# Substitutions in a minibinder against a bacterial DUF5615 protein

The starting design is a helical minibinder of 84 residues that rests against its target, a bacterial DUF5615 domain-containing protein, mostly along the target's loops.

Target sequence: MRLFIDECLSPTFARQLAELGHDAIHPLHGGRRGQLDHTVKDACIAEDRVIVTENVGDFKALLGKEPIHPGLIALPQTGRVQGWALILAALAFLERQGRDPMDALVNHCLEFDETGKPRLHPLFAPD

Starting binder: SRLREIMERIEGKLSPAQRAQVEKIEAKYRELLREARGDPAKVRKLERYFQADINNYLRAIGDPAILKLLAEQRAVSKELEAQQ

Structure prediction before any mutation:
């Protein structure tokens, strides 16, 4: 997958995802430290990168205004160990959809419910 | 072609409301592709997004017959890709 790991998440997630064969970046590694959320959103749309974030409300609002976007993986605020476990659960869930994970996330958001179950839902400005 | 035949069978199983939703997705991407004319990389991205949006909607219907046809479509697409 092509992923952008939000600045507030651990930069080690991008490295660990790269070790698993994903194209993942973190702002610290790409010289993008301190960028505004709308700048991050525009870059990720242009680069076809799924955003992984704990800042769910802001990125939902930004992406929801776009006619198309690569999608969003929304994490609950947790510690680094739990955050990594949730990223792995998200990837495993997407792999089980019988389709390319990047295709599954087009114009969608993946979240976790109160029981930790992944849920995929539309995130867009529908007509 | 084999992919077109599969898609025609899927379309034959849609209700009028479901067909209208597919037509809305088609219209959205027709306009986006018109705007991207002259940018081959953006056109390829939009074509992938269009196919993803259509297939994601068709899966969300939850019809077992449509799901089976989508699985067949994916298998045929992978076979054709491997021949390149």
């Amino acid at each position: 997958m092509r992923l952008f790991i939000d600045e507030c998440l651990s930069p080690t997630f991008a490295r660990q995802l790269a070790e698993l064969g994903h194209d993942a970046i973190h702002p610290l590694h790409g010289g993008r430290r301190g960028q505004l959320d709308h700048t991050v959103k525009d870059a990720c749309i242009a680069e076809d990168r799924v955003i992984v974030t704990e800042n769910v409300g802001d990125f939902k609002a930004l992406l929801g205004k776009e006619p198309i976007h690569p999608g969003l993986i929304a994490l609950p605020q947790t510690g680094r160990v739990q955050g990594w476990a949730l990223i792995l659960a998200a990837l495993a869930f997407l792999e089980r959809q019988g389709r390319d994970p990047m295709d599954a996330l087009v114009n969608h958001c993946l979240e976790f419910d109160e029981t930790g179950k992944p849920r995929l839902h539309p995130l867009f400005a529908p007509d | 072609s084999r992919l077109r035949e599969i898609m025609e069978r899927i379309e034959g199983k849609l209700s009028p409301a479901q067909r209208a939703q597919v037509e809305k997705i088609e219209a959205k991407y027709r306009e986006l592709l018109r705007e991207a004319r002259g940018d081959p990389a953006k056109v390829r991205k939009l074509e992938r997004y269009f196919q993803a949006d259509i297939n994601n909607y068709l899966r969300a219907i939850g019809d077992p017959a449509i799901l089976k046809l989508l699985a067949e479509q994916r298998a045929v697409s992978k076979e054709l890709e491997a021949q390149q």

On the binder's helix 2, K28 hydrogen-bonds to the backbone of target P67, while Y29 and L32 lean on target I68. On helix 3, K45 reaches the backbone of target I45, R48 forms salt bridges with target D48 and D103, and Y49 lies among target D48, I68, H69, P70 and V106. Binder A52 sits against target D103 and V106, and binder D53 and N56 hydrogen-bond to target N107 and to R99 and D103, respectively. Binder R59, and R74 on helix 4, both touch target R99.

Nothing here is measured in a lab: all structures and outcomes are computed. Each mutant is compared with the parent sequence, the best design up to that point.

## Y29T, A52G and R59E

Q: Is binding gained or reduced with Y29T, A52G and R59E?

A: Reduced, greatly, by prediction. The mutant cannot be placed reliably on the target. Glutamate should suit target R99, but the smaller residues at 29 and 52 may give up nonpolar contact with target I68 and V106.

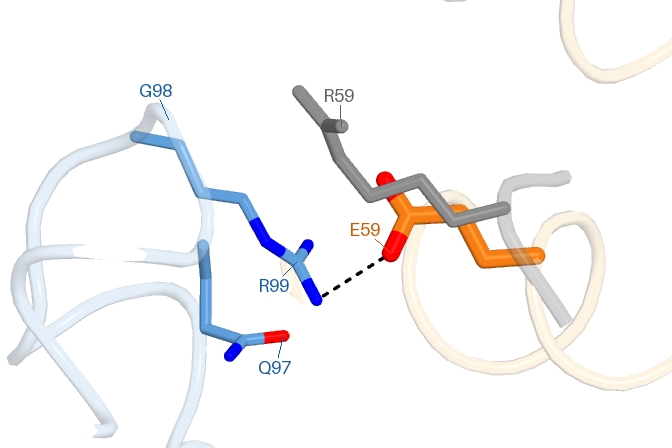
R59E beside target Q97, G98 and R99, with the old side chain gray, the new one orange and target residues blue. Throughout, dashed lines are the polar contacts of just the one model drawn; the discussion ignores those that don't recur across predictions.

## K45R and R59Y

Q: Gain, loss or no change from K45R and R59Y?

A: A predicted gain, and this mutant becomes the parent sequence. R45 keeps lysine's hydrogen bond to the backbone of target I45 and adds one to target A46. Y59 still lies against target R99, without the like charge. Either change could account for the gain.

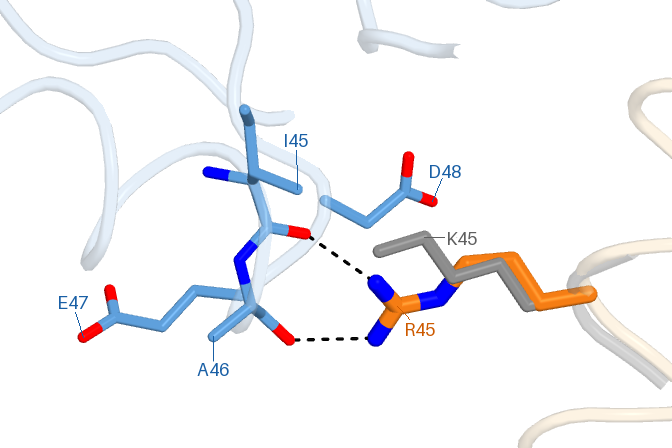
K45R with target I45, A46, E47 and D48.

## N56L and Y59K

Q: Say whether N56L with Y59K raises binding.

A: It doesn't; predicted binding falls steeply, and no dependable binding mode emerges. Leucine cannot make asparagine's hydrogen bonds to target R99 and D103, and lysine probably restores the repulsion with R99.

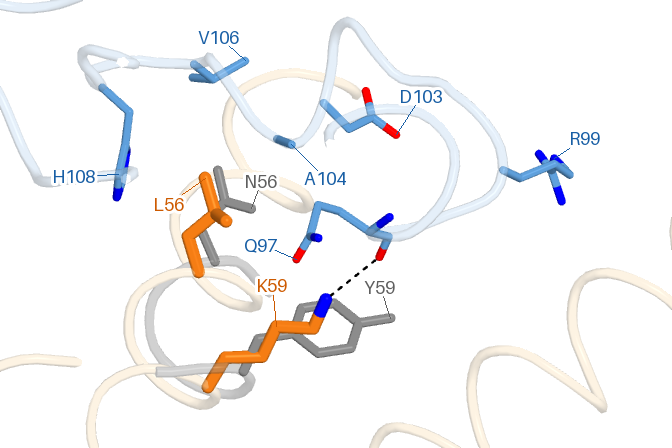
N56L and Y59K near target R99, D103 and H108.

## Y49W and A52K

Q: How would Y49W and A52K change the binder's engagement with the target?

A: They weaken predicted engagement severely, leaving the binder's position uncertain. Both enlarge side chains at the centre of the interface. Lysine may not fit where alanine meets target D103 and V106, though this mutant cannot separate the two effects.

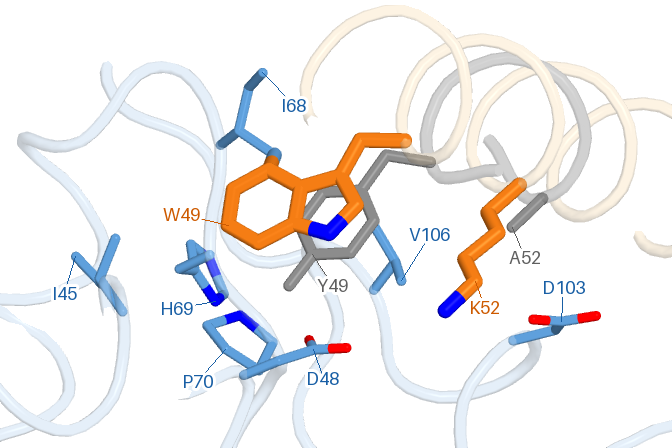
Y49W and A52K among target D48, I68, D103 and V106.

## L32F and R74L

Q: True or false: L32F with R74L strengthens binding.

A: True, predicted binding improves, and both substitutions join the parent sequence. L32 touches only target P67 in the previous parent, whereas F32 covers I68 too. L74 gives up arginine's hydrogen bond to the backbone of target G98 but stays against R99. Broader nonpolar contact and less positive charge near R99 are both plausible reasons.

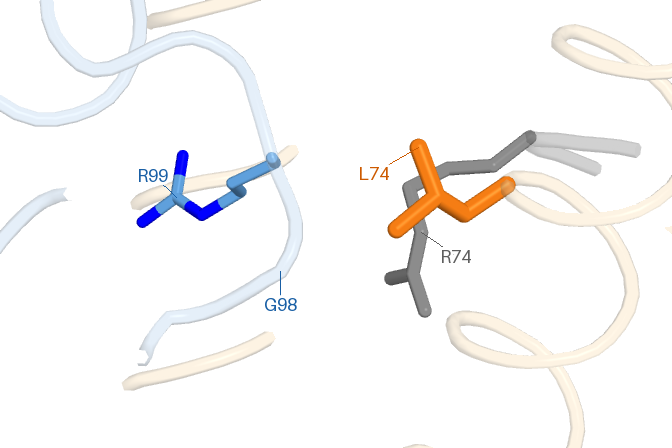
R74L beside target G98 and R99.

## F32L, N56R and Y59K

Q: Are F32L, N56R and Y59K bad news for binding?

A: Yes, predicted binding suffers badly, and the complex has no trustworthy arrangement. The mutant removes the ring from target P67 and I68 and adds positive charges near target R99, which probably repels them.

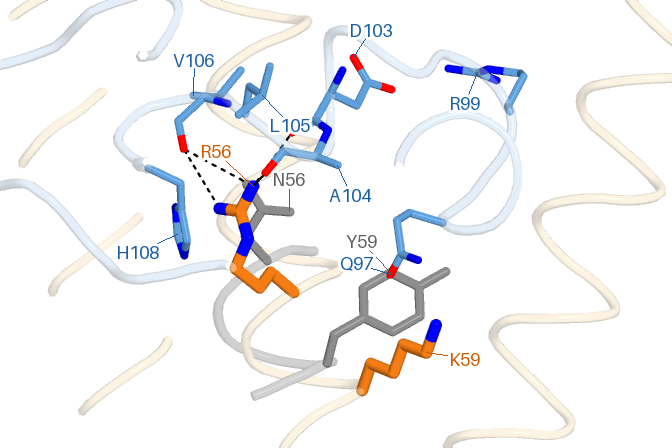
N56R and Y59K near target R99, D103 and H108.

## L46R, R48K and A52V

Q: Is binding gained or reduced with L46R, R48K and A52V?

A: Sharply reduced, in a prediction that finds no clear placement. Binder L46 only grazes target I68. Lysine keeps the charge at 48 but may not span target D48 and D103 as arginine does, and valine may crowd target V106.

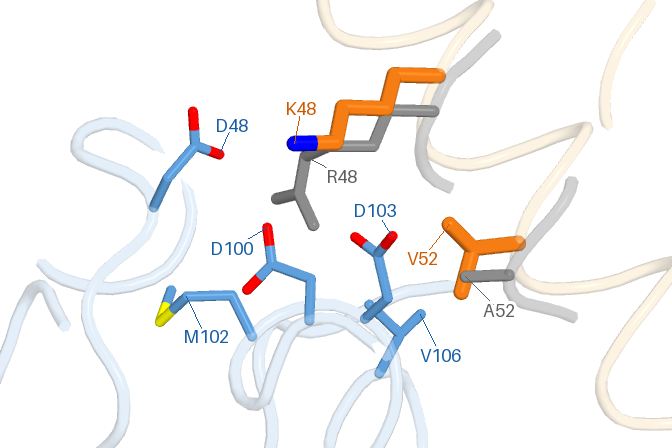
A52V and R48K near target D48, D103 and V106.

## L46Y and Y49S

Q: Gain, loss or no change from L46Y and Y49S?

A: A large predicted loss. Y46 now rests on target I68, but S49 keeps only I68, losing tyrosine's hydrogen bond to target D48 and its contact with V106. The binder's K28 and R45 also lose backbone hydrogen bonds. Serine seems too small for this site.

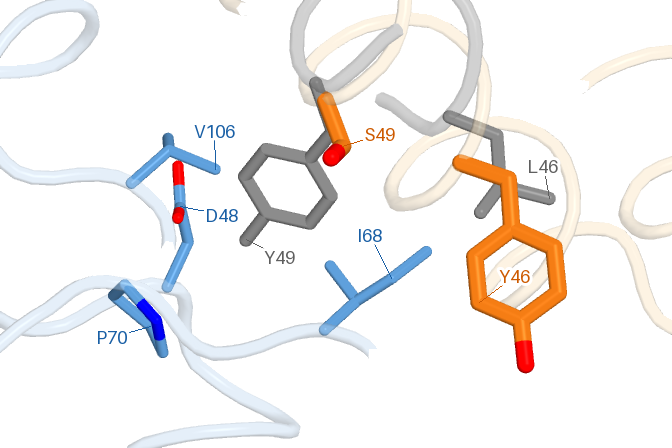
Y49S and L46Y with target D48, I68, P70 and V106.

## R48Q and D53E

Q: Say whether R48Q with D53E raises binding.

A: It doesn't; predicted binding drops a long way, with no settled fit. Neutral glutamine cannot form salt bridges with target D48 and D103, a likely cost. Glutamate lengthens the side chain facing target N107, and its own effect is unclear here.

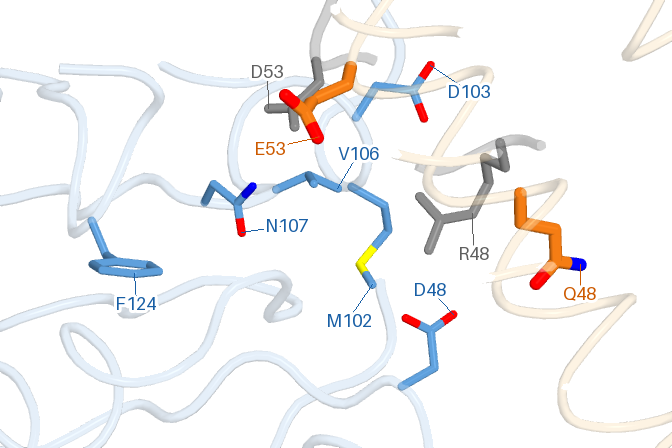
R48Q and D53E near target D48, D103 and N107.

## F32M, Y59L and K78F

Q: How would F32M, Y59L and K78F change engagement?

A: They weaken predicted engagement. M32 keeps target I68 but loses P67, while L59 still touches target R99. F78 makes no lasting contact, whereas K78 hydrogen-bonds to the backbone of target G98. Any of these may contribute.

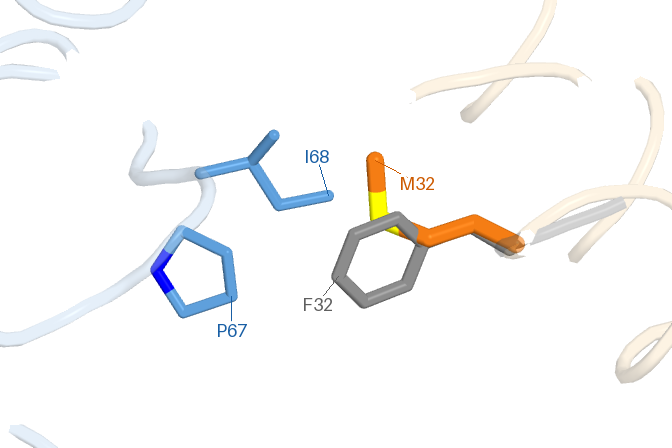
F32M beside target P67 and I68.

## Y49W, F50L and D53E

Q: True or false: Y49W, F50L and D53E strengthen binding.

A: True, modelled binding improves, and all three enter the parent sequence. W49 keeps the hydrogen bond to target D48 and the contact with I68, trading V106 for I45. E53 bonds to target N107 as aspartate does, and neither residue at 50 steadily touches the target. Binder R48 also gains a hold on target M102.

No one substitution can take the credit. Still, Y49W and D53E are tolerated here, which casts suspicion on their earlier partners, A52K and R48Q.

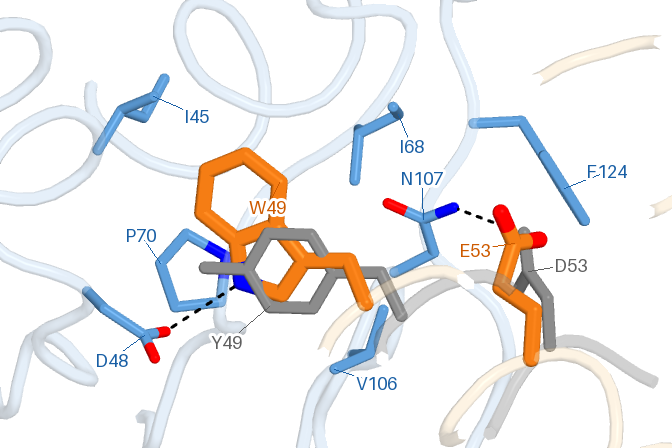
Y49W and D53E with target I45, D48, I68 and N107.

## E53P and N56D

Q: Are E53P and N56D bad news for binding?

A: Yes, predicted binding suffers heavily, and the binder's location becomes doubtful. Proline cannot hydrogen-bond to target N107 and may distort helix 3. Aspartate lacks the side-chain donor that N56 offers the backbone of target D103.

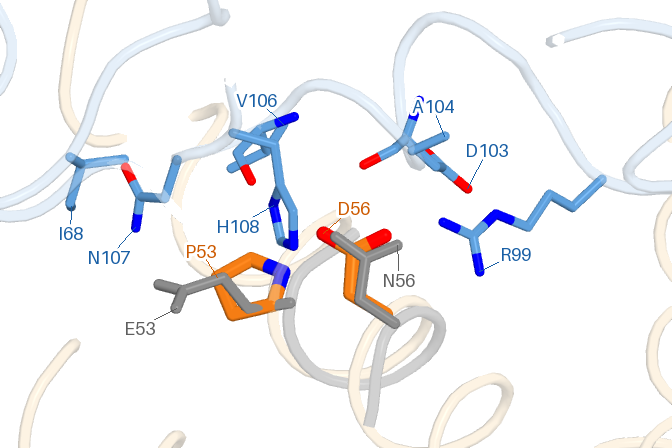
N56D and E53P, laid onto the parent's pose, near target R99, D103 and N107.

## K28Q, F32G and R48E

Q: Is binding gained or reduced with K28Q, F32G and R48E?

A: Predicted binding is much reduced, with no credible docking. E48 would face the like charges of target D48 and D103. Glycine removes the ring covering target P67 and I68, and glutamine may miss the P67 backbone.

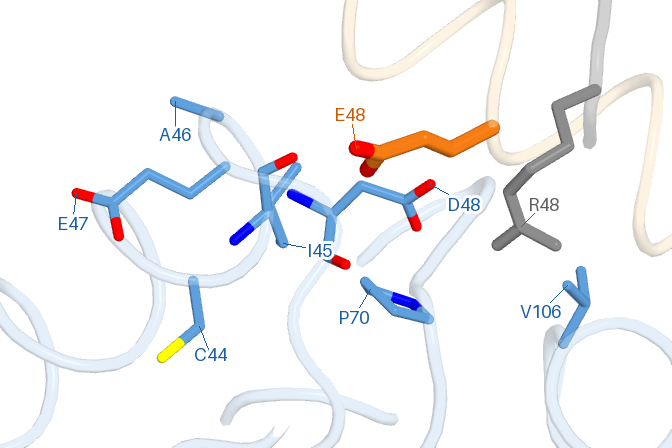
R48E, laid onto the parent's pose, near target A46, E47 and D48.

## Y29F, W49F and N56D

Q: Gain, loss or no change from Y29F, W49F and N56D?

A: A large computed loss. F29 still touches target I68. F49 lies among target D48, I68, P70 and V106 but cannot hydrogen-bond to D48. D56 trades the backbone bond to target D103 for a salt bridge with R99, and binder N55 loses D103 too. The missing hydrogen bonds may outweigh the new charge pair.

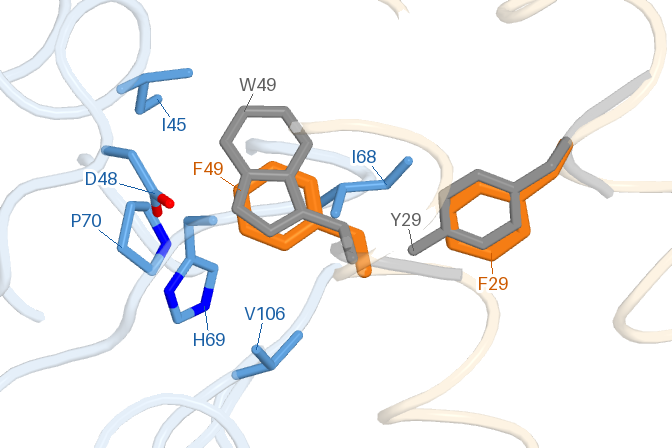
W49F and Y29F with target D48, I68, P70 and V106.

## R45K, L46M and L74P

Q: Say whether R45K, L46M and L74P raise binding.

A: They don't; they lower predicted binding greatly. K45 bonds to the backbone of target I45 and A46, and M46 meets target I68, so neither obviously explains the drop. P74 loses leucine's contact with target R99 and D100 and may disrupt helix 4.

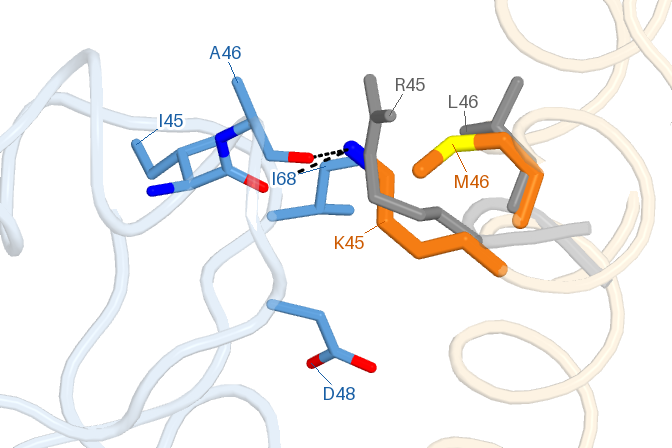
R45K and L46M near target I45, A46, D48 and I68.

## K28Q and Y59F

Q: How would K28Q and Y59F change engagement?

A: They weaken modelled engagement by a wide margin. Q28 loses the bond to the backbone of target P67. F59 lies against target Q97 and R99 but lacks the hydroxyl for tyrosine's bond to Q97. Binder Y29 and R45 lose contacts too, so these outlying hydrogen bonds may help seat the whole binder.

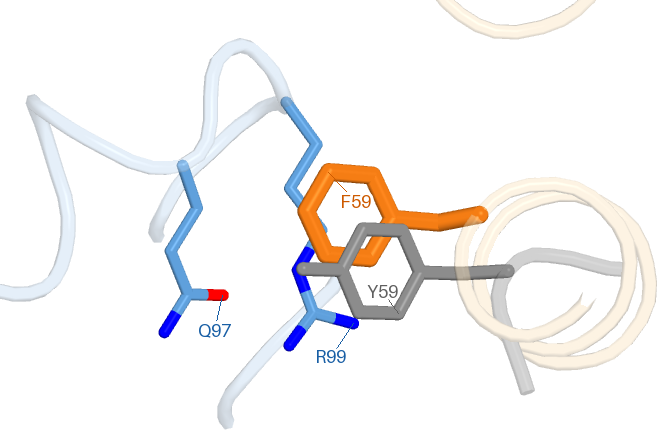
Y59F beside target Q97 and R99.

## F32K and Y59E

Q: True or false: F32K with Y59E strengthens binding.

A: False; predicted binding gets weaker. K32 keeps target I68 but not P67. E59 forms a salt bridge with target R99 and loses the hydrogen bond to Q97. The charge pair apparently cannot make up for the lost rings.

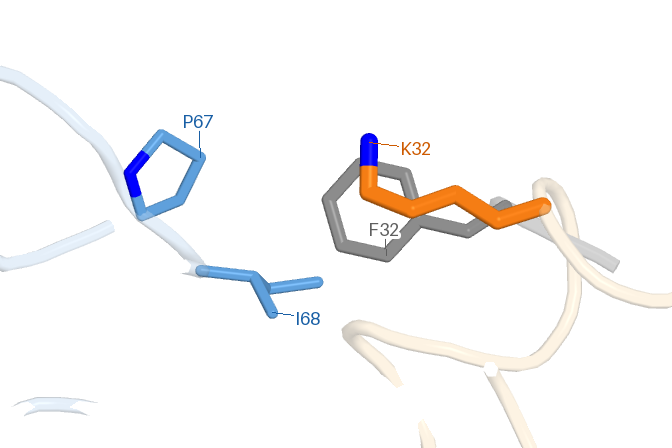
F32K beside target P67 and I68.

## N56L and Y59W

Q: Are N56L and Y59W bad news for binding?

A: Yes, predicted binding suffers. L56 loses the bond to the backbone of target D103 and only brushes R99 and H108. W59 stays against target R99 and bonds to the Q97 backbone, so leucine is the likelier cause, although binder K28 and R48 also lose backbone bonds.

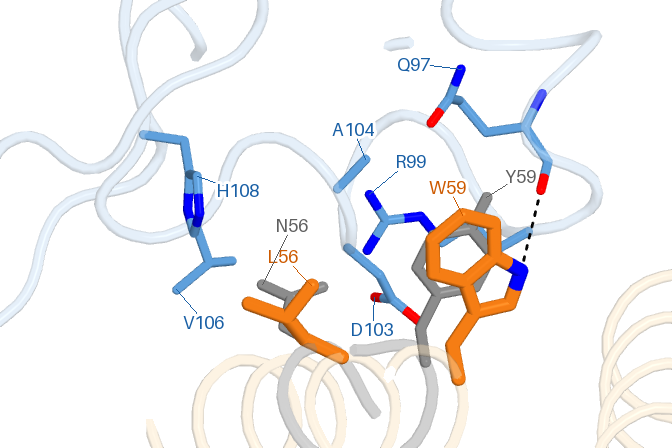
N56L and Y59W with target Q97, R99, D103 and H108.

## F32Y and A52V

Q: Is binding gained or reduced with F32Y and A52V?

A: Strongly reduced, as predicted, with no reliable placement. Tyrosine adds a hydroxyl near target P67 and I68, and valine adds bulk against target D103 and V106. Every mutant that replaces A52 fares this way, suggesting a tight fit, though none changes it alone.

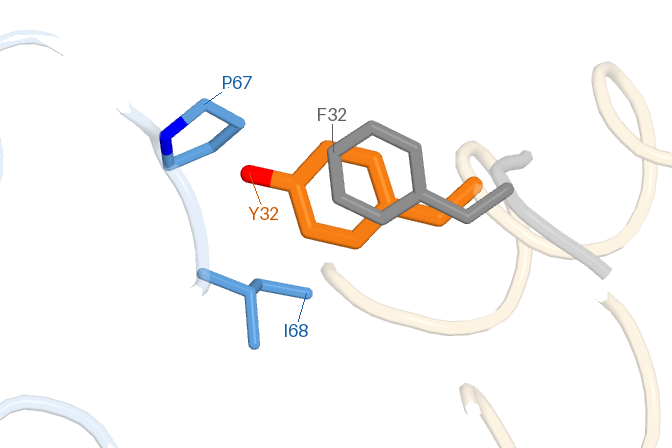
F32Y beside target P67 and I68.

## What this target wants from a binder

The best design is the Y49W, F50L and D53E mutant, which also carries L32F, K45R, R59Y and R74L. Its interface is predicted with confidence, and its predicted binding is far better than the starting design's.

Final binder: SRLREIMERIEGKLSPAQRAQVEKIEAKYREFLREARGDPAKVRRLERWLQAEINNYLYAIGDPAILKLLAEQLAVSKELEAQQ

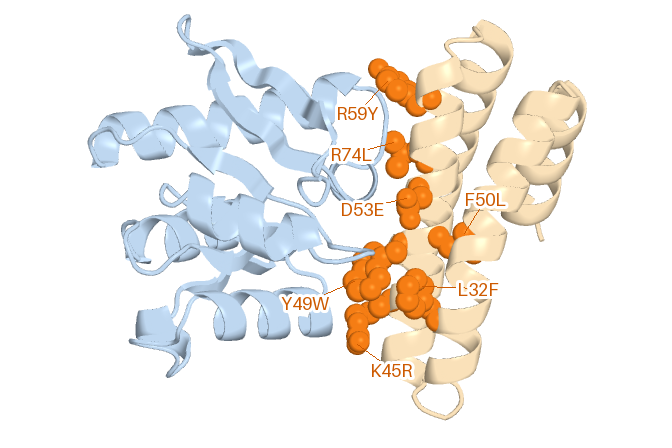
The final complex, with the target pale blue, the binder pale orange and side chains that differ from the start as orange spheres.

Because every mutant combines substitutions, the preferences at single positions are inferences. The predictions favor an interface carried by helix 3. They favor arginine at 48 for target D48 and D103, a large aromatic at 49 that can hydrogen-bond to target D48, and alanine at 52. They also favor R45 against the backbone of target A46, an acidic side chain at 53 for target N107, and asparagine at 56 for the backbone of target D103.

On helix 2, they favor K28, Y29 and F32 around target P67 and I68. Beside target R99, they favor uncharged side chains: tyrosine at 59, which also bonds to target Q97, and leucine at 74.

The predictions argue against positive charge at 56 or 59, resizing A52, replacing R48, putting proline into helix 3 or 4, and giving up existing hydrogen bonds for a salt bridge with target R99.